Antibody substitutions at a site on 1-deoxy-D-xylulose-5-phosphate synthase

How does an antibody cover a surface where charged arginines lie among greasy phenylalanines and methionines? Burying a charge costs it its surrounding water, while nonpolar groups need a close fit. A site built from strands and loops of 1-deoxy-D-xylulose-5-phosphate synthase from Cytophagales poses both demands.

The target sequence, possibly a single domain of the enzyme: MKSRIMYLENKETGEARIGRVTFSRTFQTIYYRDKTFHRAGSEKIQGNFFDAETREEYWISGCKKKGSDYHWSNKVPVAIDDDVKVEYWTSIRGAEEKIT

The starting antibody Fv: VH: QVQLVQSGAEVKKPGASVKVSCKASGYTFNNNLINWVRQATGQGLEWMGWIMPEFDDTGYAQKFQGRVTMTRNTSISTAYMELSSLRSEDTAVYYCARISDDDDYITLAYWGQGTTVTVSS VL: QSVLTQPPSVSAAPGQKVTISCSGSSSNIGKEGVSWYQQLPGTAPKLLIYDNNKRPSGIPDRFSGSKSGTSATLGITGLQTGDEADYYCGTEDASLGGTVVFGGGTKLTVL

Modelled complex:
């Protein structure tokens, strides 16, 4: 299975994380930790995926490489999962000085 | 309704390259794989690879690794297959195909009309 | 040399039944869902059966599919002259890095 570091935002709570996900071979399902997300079909919704268990809508996308990592008018920083933190700052953002 | 419309027939000399386009409509282009399959005259179907437009990820059949490049332009909902170092045995009809909405298996539910590529000296 | 093996041809009279076999291995048919495609002369392939035995909308129920072990079967009843076509099985093969594989095709002749 192919894995990616991605941005995940719950559209109902506003909570956002950077984490490692895996895809089904058709890219229609995302697995993140113990959660399963199904891609929203042609339906227009707030997000592009649904949590399979809760049916909450999510926005799940690639990470920005440059600039502020803001999707936010609310100015809340995105949480970065510990297991991706080094790779995120070194390989995606190119900002090794921000690793703590 | 899903439609895949391919570019027109091509005639090429050995050693050249060909780039076939596949314009998609009737669905969100970024969300679904586009596969490329070819068929020589009187022969069977031969899978070449896929592209996932959202991520620009590709998977190529080993036979074509190093000669095939699959790309896309998401702003015009178009996928491309480029095959280089053409030989006479590359003469075929080239199809693009989109997978079904079913997530379990790669099932080629929607097909383009095909693009004939002739390689002759 | 197809990973999946099909008979090269089958024939039957109008109104009769025919089956088309597709033999594979534990890394493909034995593990993955099987699809069947019809290719009428001069046209692109058309999906007939997916996930072993499911029909897309618009495919008549005289087309059926089944799978047992590492083999799959397409069944066609009430044969019509318009069923003359090439038929291909397809699936994924996990041992080839998740590639798509097809059978060599079967030409159906309606006599």
């Amino acid at each position: 299975m192919k894995s990616r570091i991605m941005y995940l935002e719950n559209k109902e709570t506003g909570e956002a994380r950077i984490g490692r996900v895996t895809f089904s071979r058709t890219f229609q399902t995302i697995y993140y930790r113990d959660k399963t997300f199904h891609r929203a079909g042609s339906e227009k919704i707030q997000g592009n995926f649904f949590d399979a268990e809760t049916r909450e809508e999510y926005w799940i996308s690639g990470c920005k490489k440059k600039g502020s990592d803001y999707h936010w008018s609310n100015k809340v920083p995105v949480a970065i999962d510990d297991d991706v933190k080094v790779e995120y700052w070194t390989s995606i953002r190119g900002a090794e000085e921000k690793i703590t | 309704q899903v439609q895949l419309v391919q570019s027109g027939a091509e005639v090429k000399k050995p050693g050249a390259s060909v780039k076939v386009s596949c314009k998609a409509s009737g669905y969100t282009f970024n969300n679904n794989l586009i596969n490329w399959v070819r068929q020589a005259t009187g022969q069977g179907l031969e899978w070449m690879g896929w592209i996932m437009p959202e991520f620009d990820d590709t998977g190529y059949a080993q036979k074509f690794q190093g000669r095939v490049t699959m790309t896309r332009n998401t702003s015009i909902s178009t996928a491309y297959m480029e095959l280089s170092s053409l030989r006479s045995e590359d003469t075929a009809v080239y199809y693009c195909a989109r997978i079904s909405d079913d997530d379990d298996y790669i099932t080629l539910a929607y097909w383009g009309q095909g693009t004939t590529v002739t390689v002759s000296s | 040399q197809s990973v999946l093996t099909q008979p090269p041809s089958v024939s039957a009279a109008p109104g009769q039944k025919v089956t088309i076999s597709c033999s594979g291995s534990s890394s493909n048919i034995g593990k993955e869902g099987v699809s069947w495609y019809q290719q009428l002369p001069g046209t692109a392939p058309k999906l007939l059966i997916y996930d072993n035995n499911k029909r897309p909308s618009g495919i008549p129920d005289r087309f059926s599919g089944s799978k047992s072990g590492t083999s799959a079967t397409l069944g066609i009843t009430g044969l019509q002259t318009g069923d003359e076509a090439d038929y291909y099985c397809g699936t994924e093969d996990a041992s080839l890095g998740g590639t798509v594989v097809f059978g060599g095709g079967t030409k159906l002749t309606v006599l």

Residues are numbered sequentially along each chain, not by an antibody convention. Binder residues are marked heavy or light. Every structure and binding outcome here is a computed prediction, not a measurement. Each candidate is made from and compared with the parent sequence, the best design up to that point.

1. Problem: Heavy Met52, in CDR-H2, rests against target Phe27. What happens with valine in its place? Solution: The candidate is predicted to bind worse, and methionine stays. No reliable pose emerges, but the short, branched valine may be unable to reach the ring.

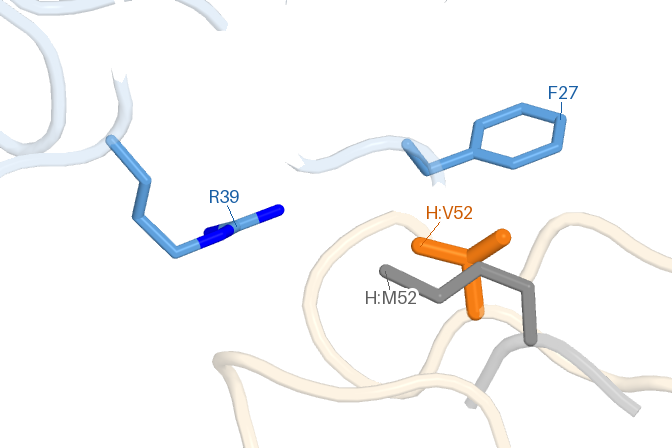
Valine (orange) in place of heavy Met52 (gray), with target Phe27 and Arg39 (blue). In every panel, a dashed line is a polar contact in that particular model; a bond that most other predictions lack is treated as absent in the text.

2. Problem: This candidate has glutamate in place of heavy Met52 and leucine in place of heavy Phe55, also in CDR-H2. Both original residues touch target Phe27, and heavy Phe55 also meets target Arg4, Met6 and Phe23. How does it fare? Solution: The predicted effect is negative, and neither substitution is kept. The pose is too uncertain to read. Adding charge and removing a ring could each disturb nonpolar packing, but their effects cannot be separated.

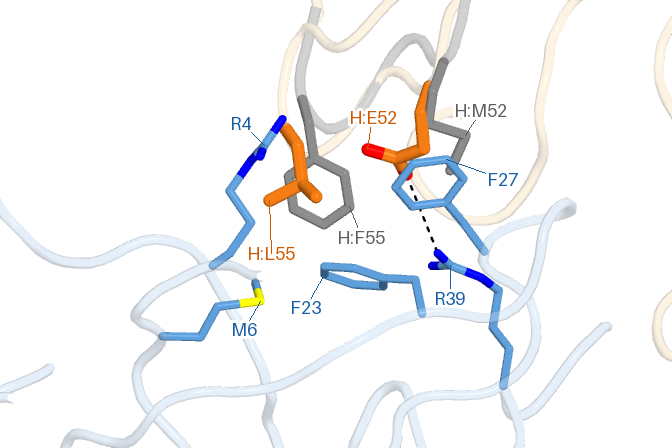
Glutamate in place of heavy Met52 and leucine in place of heavy Phe55, with target Met6, Phe23 and Phe27.

3. Problem: Heavy Glu54, in CDR-H2, forms a salt bridge with target Arg39. What does the shorter aspartate do here? Solution: Predicted binding is about the same, so glutamate remains. Aspartate preserves the bridge, suggesting that either length can reach. Nearby, heavy Phe55 trades contact with target Arg4 for target Phe49.

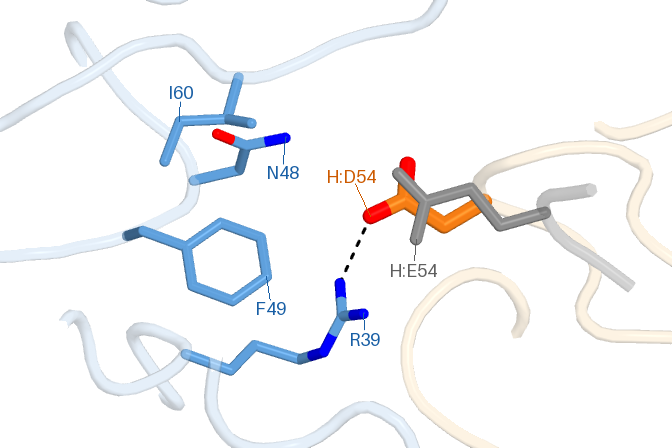
Aspartate in place of heavy Glu54, with target Arg39, Asn48 and Phe49.

4. Problem: Heavy Leu33, in CDR-H1, lies against target Thr26 and Phe27. What follows from phenylalanine in its place? Solution: The substitution is predicted to diminish binding and is dropped. There is no dependable pose, so crowding of the target loop by the larger ring is only a possibility.

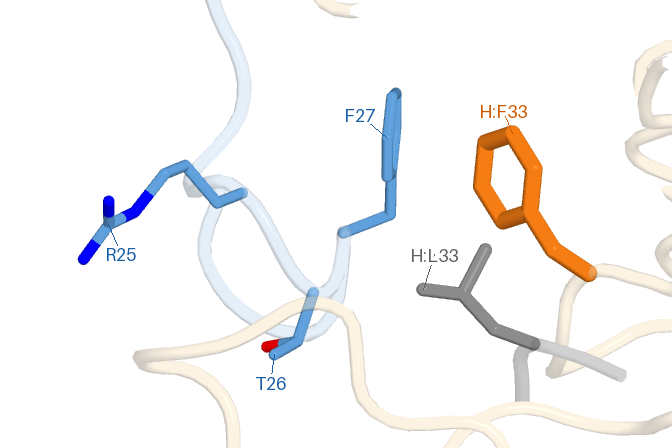
Phenylalanine in place of heavy Leu33, with target Arg25, Thr26 and Phe27.

5. Problem: Heavy Asp57, in CDR-H2, makes a salt bridge with target Arg4, while light Gly97, in CDR-L3, has no consistent partner. What is the effect of phenylalanine in place of heavy Asp57 together with proline in place of light Gly97? Solution: This candidate is predicted to bind more tightly and becomes the parent sequence. Heavy Phe57 spreads over target Arg4, Met6, Phe23 and Phe27, and light Pro97 grazes target Met1. Heavy Glu54 gains a hydrogen bond to target Asn48, and heavy Ile106 meets target Arg25. Meanwhile, heavy Phe55 leaves target Arg4 and Phe27, and heavy Asp103 loses its hydrogen bond to target Thr29. Covering the nonpolar patch plausibly outweighs the lost salt bridge, although the result belongs to both substitutions together.

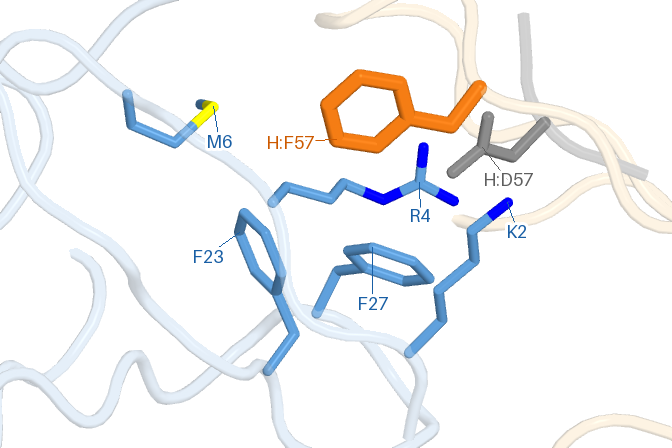
Phenylalanine in place of heavy Asp57, with target Arg4, Met6, Phe23 and Phe27.

6. Problem: In this parent sequence, heavy Leu33 contacts target Phe27. How does aspartate serve in its place? Solution: The predicted effect is strongly negative, and leucine is retained. The complex cannot be modelled with confidence. A carboxylate beside the target ring would probably give up water without finding a charged partner.

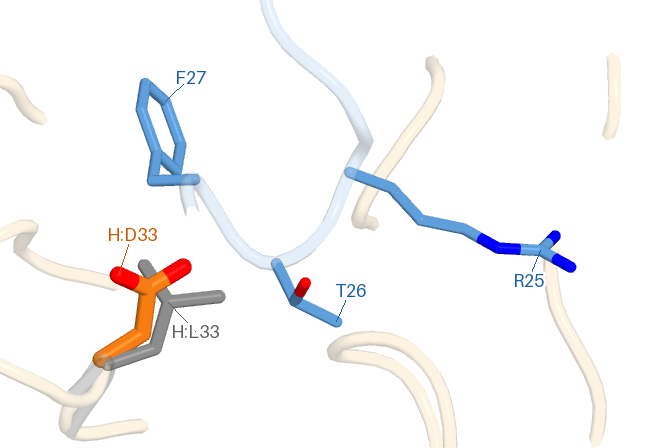
Aspartate in place of heavy Leu33, overlaid on the earlier design's pose, with target Arg25, Thr26 and Phe27.

7. Problem: Heavy Asp103, in CDR-H3, now only brushes target Thr26. What does proline do in its place? Solution: It is predicted to boost binding and is carried forward. Heavy Pro103 hydrogen-bonds through its backbone to target Thr26 and leans on target Gln28. Proline restricts backbone rotation, so it may hold the loop in a shape suited to that bond.

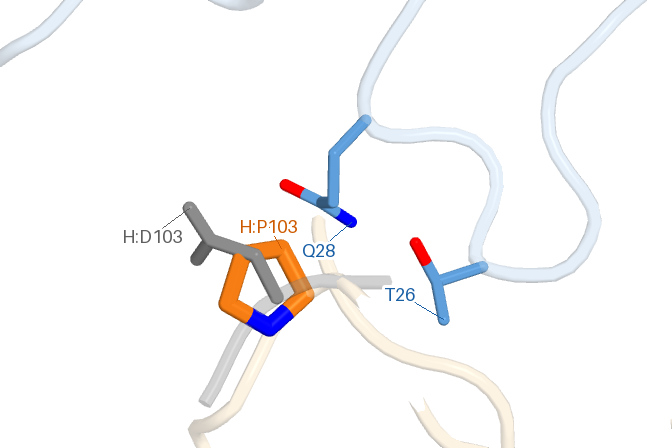
Proline in place of heavy Asp103, with target Thr26 and Gln28.

8. Problem: Heavy Phe57 covers target Arg4, Met6, Phe23 and Phe27. Light Glu92, in CDR-L3, lies along target Arg25 and pairs with its charge. What comes of glutamate in place of heavy Phe57 plus threonine in place of light Glu92? Solution: The candidate is predicted to bind more weakly, so the parent sequence stands. Heavy Glu57 forms salt bridges with target Lys2 and Arg4 and still touches target Phe27, but leaves target Met6 and Phe23. Light Thr92 offers target Arg25 only a hydrogen bond. Heavy Phe55 regains target Phe27, while heavy Ile106 loses target Thr26. Reduced nonpolar packing, the missing light-chain bridge or both could be responsible.

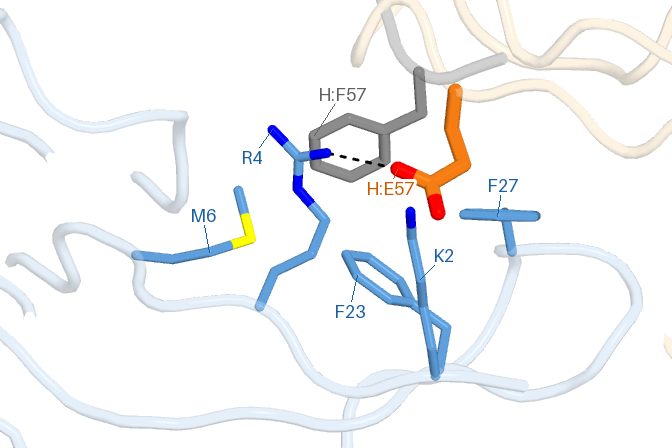
Glutamate in place of heavy Phe57, with target Lys2, Arg4, Met6, Phe23 and Phe27.

9. Problem: Heavy Glu54 pairs with target Arg39 and hydrogen-bonds to target Asn48, while heavy Tyr105, in CDR-H3, skims target Thr26. What happens with glutamine in place of heavy Glu54 and asparagine in place of heavy Tyr105? Solution: The predicted effect is roughly neutral, and neither is adopted. Heavy Gln54 hydrogen-bonds to target Arg39, heavy Asn105 grazes target Arg25 and Thr26, and light Pro97 settles against target Met1. An amide may stand in for the acid, or the substitutions may offset each other.

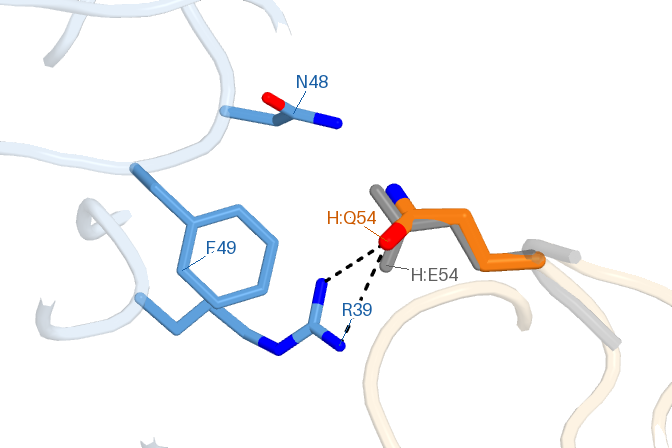
Glutamine in place of heavy Glu54, with target Arg39, Asn48 and Phe49.

10. Problem: Heavy Asp104, in CDR-H3, makes marginal contact with target Arg25 and Thr26. How does phenylalanine compare? Solution: Predicted binding is essentially unchanged, and aspartate stays. Heavy Phe104 makes a backbone hydrogen bond to target Arg25. That bond needs no ring, which suggests the side chain matters little here.

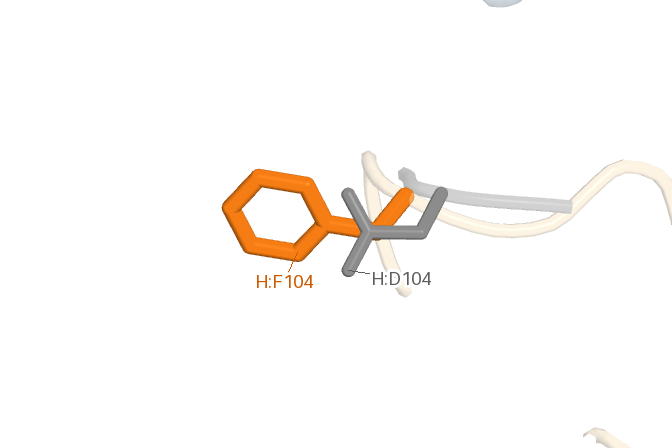
Phenylalanine in place of heavy Asp104, with no target residue near enough to draw.

11. Problem: Heavy Phe57 still spans target Arg4, Met6, Phe23 and Phe27. What does glutamate do in its place when light Glu92 is left alone? Solution: This candidate is predicted to bind worse, and phenylalanine is kept. Heavy Glu57 bridges to target Lys2 and Arg4 and lies against target Lys2 and Phe27. Heavy Phe55 adds a backbone hydrogen bond to target Arg4 and contact with target Phe27, while target Thr26 exchanges heavy Ile106 for heavy Leu33. With the substitution isolated, the likely lesson is that exposed salt bridges, weakened by water, do not repay the loss of the ring's packing.

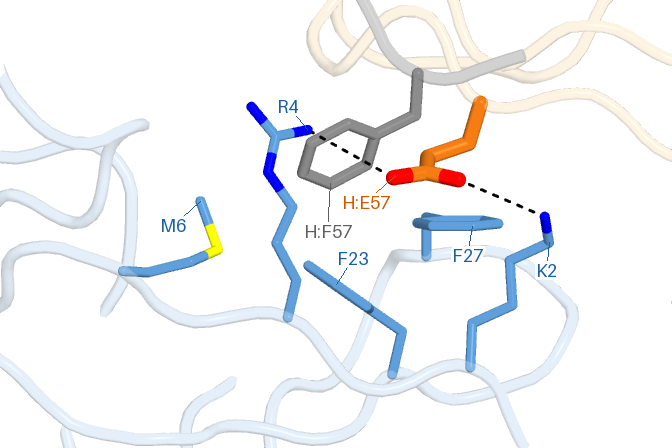
Glutamate in place of heavy Phe57, shown with target Lys2, Arg4, Met6, Phe23 and Phe27.

12. Problem: Heavy Leu33 sits against target Phe27. What is the result of tyrosine in its place? Solution: The candidate is predicted to bind far more weakly and is set aside. Heavy Tyr33 contacts target Thr26 and Phe27 and hydrogen-bonds to the backbone of target Arg25, while heavy Ile106 loses target Thr26. These contacts do not explain so large a drop. Together with the phenylalanine and aspartate results, it suggests a snug nonpolar space that tolerates neither an aromatic ring nor an acid.

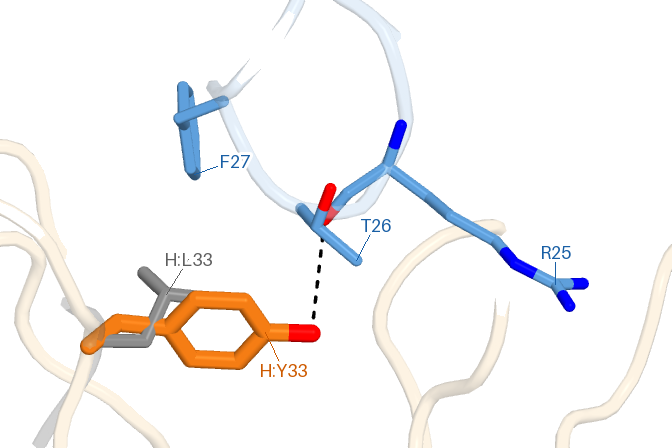
Tyrosine in place of heavy Leu33, with target Arg25, Thr26 and Phe27.

13. Problem: Heavy Tyr105 just reaches target Thr26. What does glutamine do in its place? Solution: The predicted effect is positive, and glutamine joins the parent sequence. Heavy Gln105 merely brushes target Arg25 and Thr26, so the contacts give no clear reason for the gain.

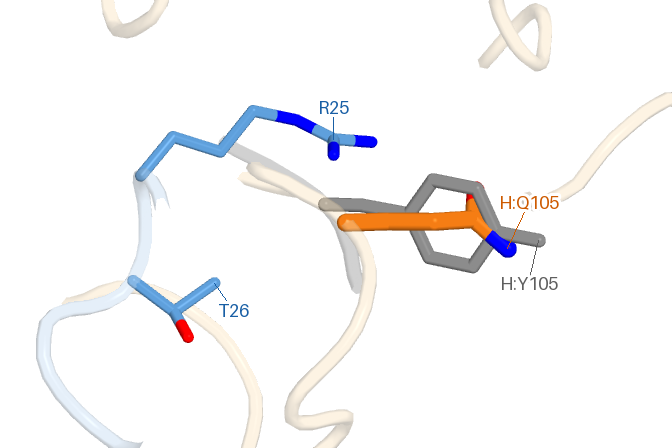
Glutamine in place of heavy Tyr105, with target Arg25 and Thr26.

14. Problem: Heavy Glu54 holds target Arg39 by a salt bridge and target Asn48 by a hydrogen bond. How does glycine fare in its place? Solution: Glycine is predicted to diminish binding and is not kept. It has no lasting contact with the target, although heavy Phe55 picks up target Phe49. Since aspartate is tolerated, as is glutamine in a paired candidate, the cost probably lies in leaving target Arg39 without a polar partner here. Added loop flexibility may contribute.

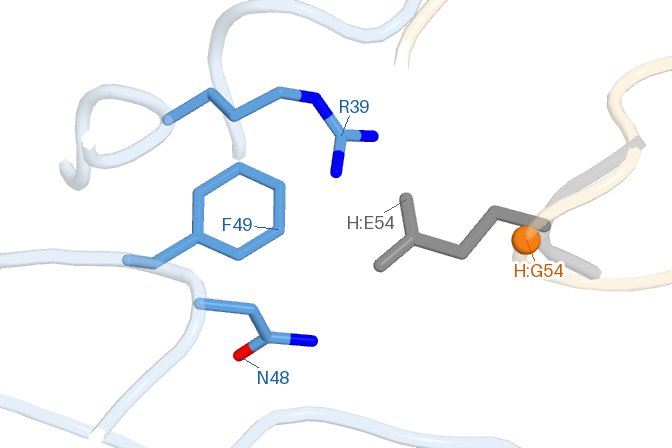
Glycine in place of heavy Glu54, with target Arg39, Asn48 and Phe49.

15. Problem: Heavy Gln105 grazes target Arg25 and Thr26, and light Pro97 rests on target Met1. What follows from leucine in place of heavy Gln105 with asparagine in place of light Pro97? Solution: The candidate is predicted to bind worse, leaving the parent sequence unchanged. Heavy Leu105 keeps the same faint contacts, while light Asn97 loses touch with the target. Losing the contact with target Met1 may matter, as may exposing leucine to water, but neither substitution is tested alone.

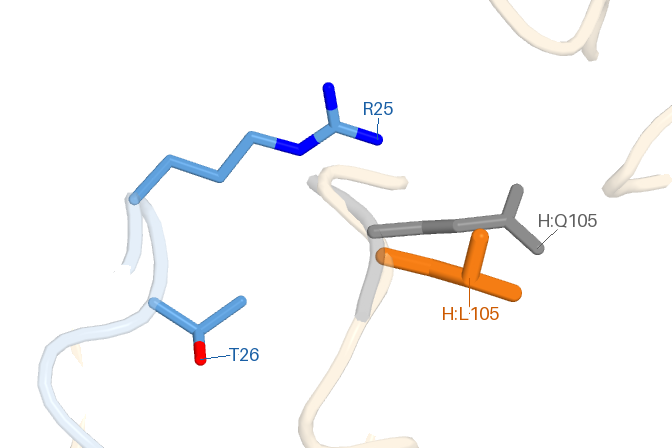
Leucine in place of heavy Gln105, with target Arg25 and Thr26.

The best design of the series is candidate 13, which carries heavy Phe57, Pro103 and Gln105 with light Pro97. It is predicted to bind far better than the starting antibody, and its interface is modelled with confidence.

Its sequence: VH: QVQLVQSGAEVKKPGASVKVSCKASGYTFNNNLINWVRQATGQGLEWMGWIMPEFDFTGYAQKFQGRVTMTRNTSISTAYMELSSLRSEDTAVYYCARISDDPDQITLAYWGQGTTVTVSS VL: QSVLTQPPSVSAAPGQKVTISCSGSSSNIGKEGVSWYQQLPGTAPKLLIYDNNKRPSGIPDRFSGSKSGTSATLGITGLQTGDEADYYCGTEDASLPGTVVFGGGTKLTVL

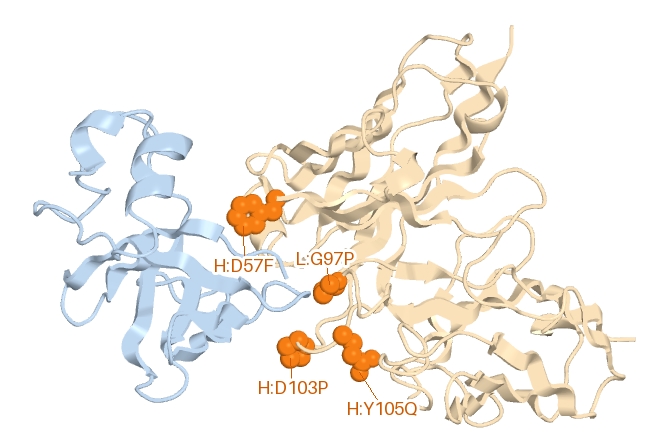
The whole final complex, with the target pale blue, the binder pale orange and the side chains that differ from the start as orange spheres.

The predictions favor a nonpolar center with polar partners around it. Heavy Leu33, Trp50, Met52 and Phe57 surround target Phe27, and heavy Phe55 and Phe57 cover target Met6 and Phe23. Among the residues tried, the heavy chain does best with leucine at 33, the long, flexible methionine at 52 and an aromatic ring at 57.

Around that center, heavy position 54 calls for an acid, or possibly an amide, facing target Arg39, which heavy Asn31 also engages. Light Glu32 and Glu92 pair with target Arg25, though neither is varied alone. Heavy Ile99, Pro103, Asp104 and Ile106 meet the target loop from Arg25 to Gln28 through packing and backbone hydrogen bonds. Proline is favored at heavy 103 and glutamine at heavy 105, while support for light Pro97 comes only from paired substitutions.

The predictions disfavor an aromatic ring or an acid at heavy 33, valine at heavy 52, glycine at heavy 54 and an acid at heavy 57, even with positive target charges within its reach.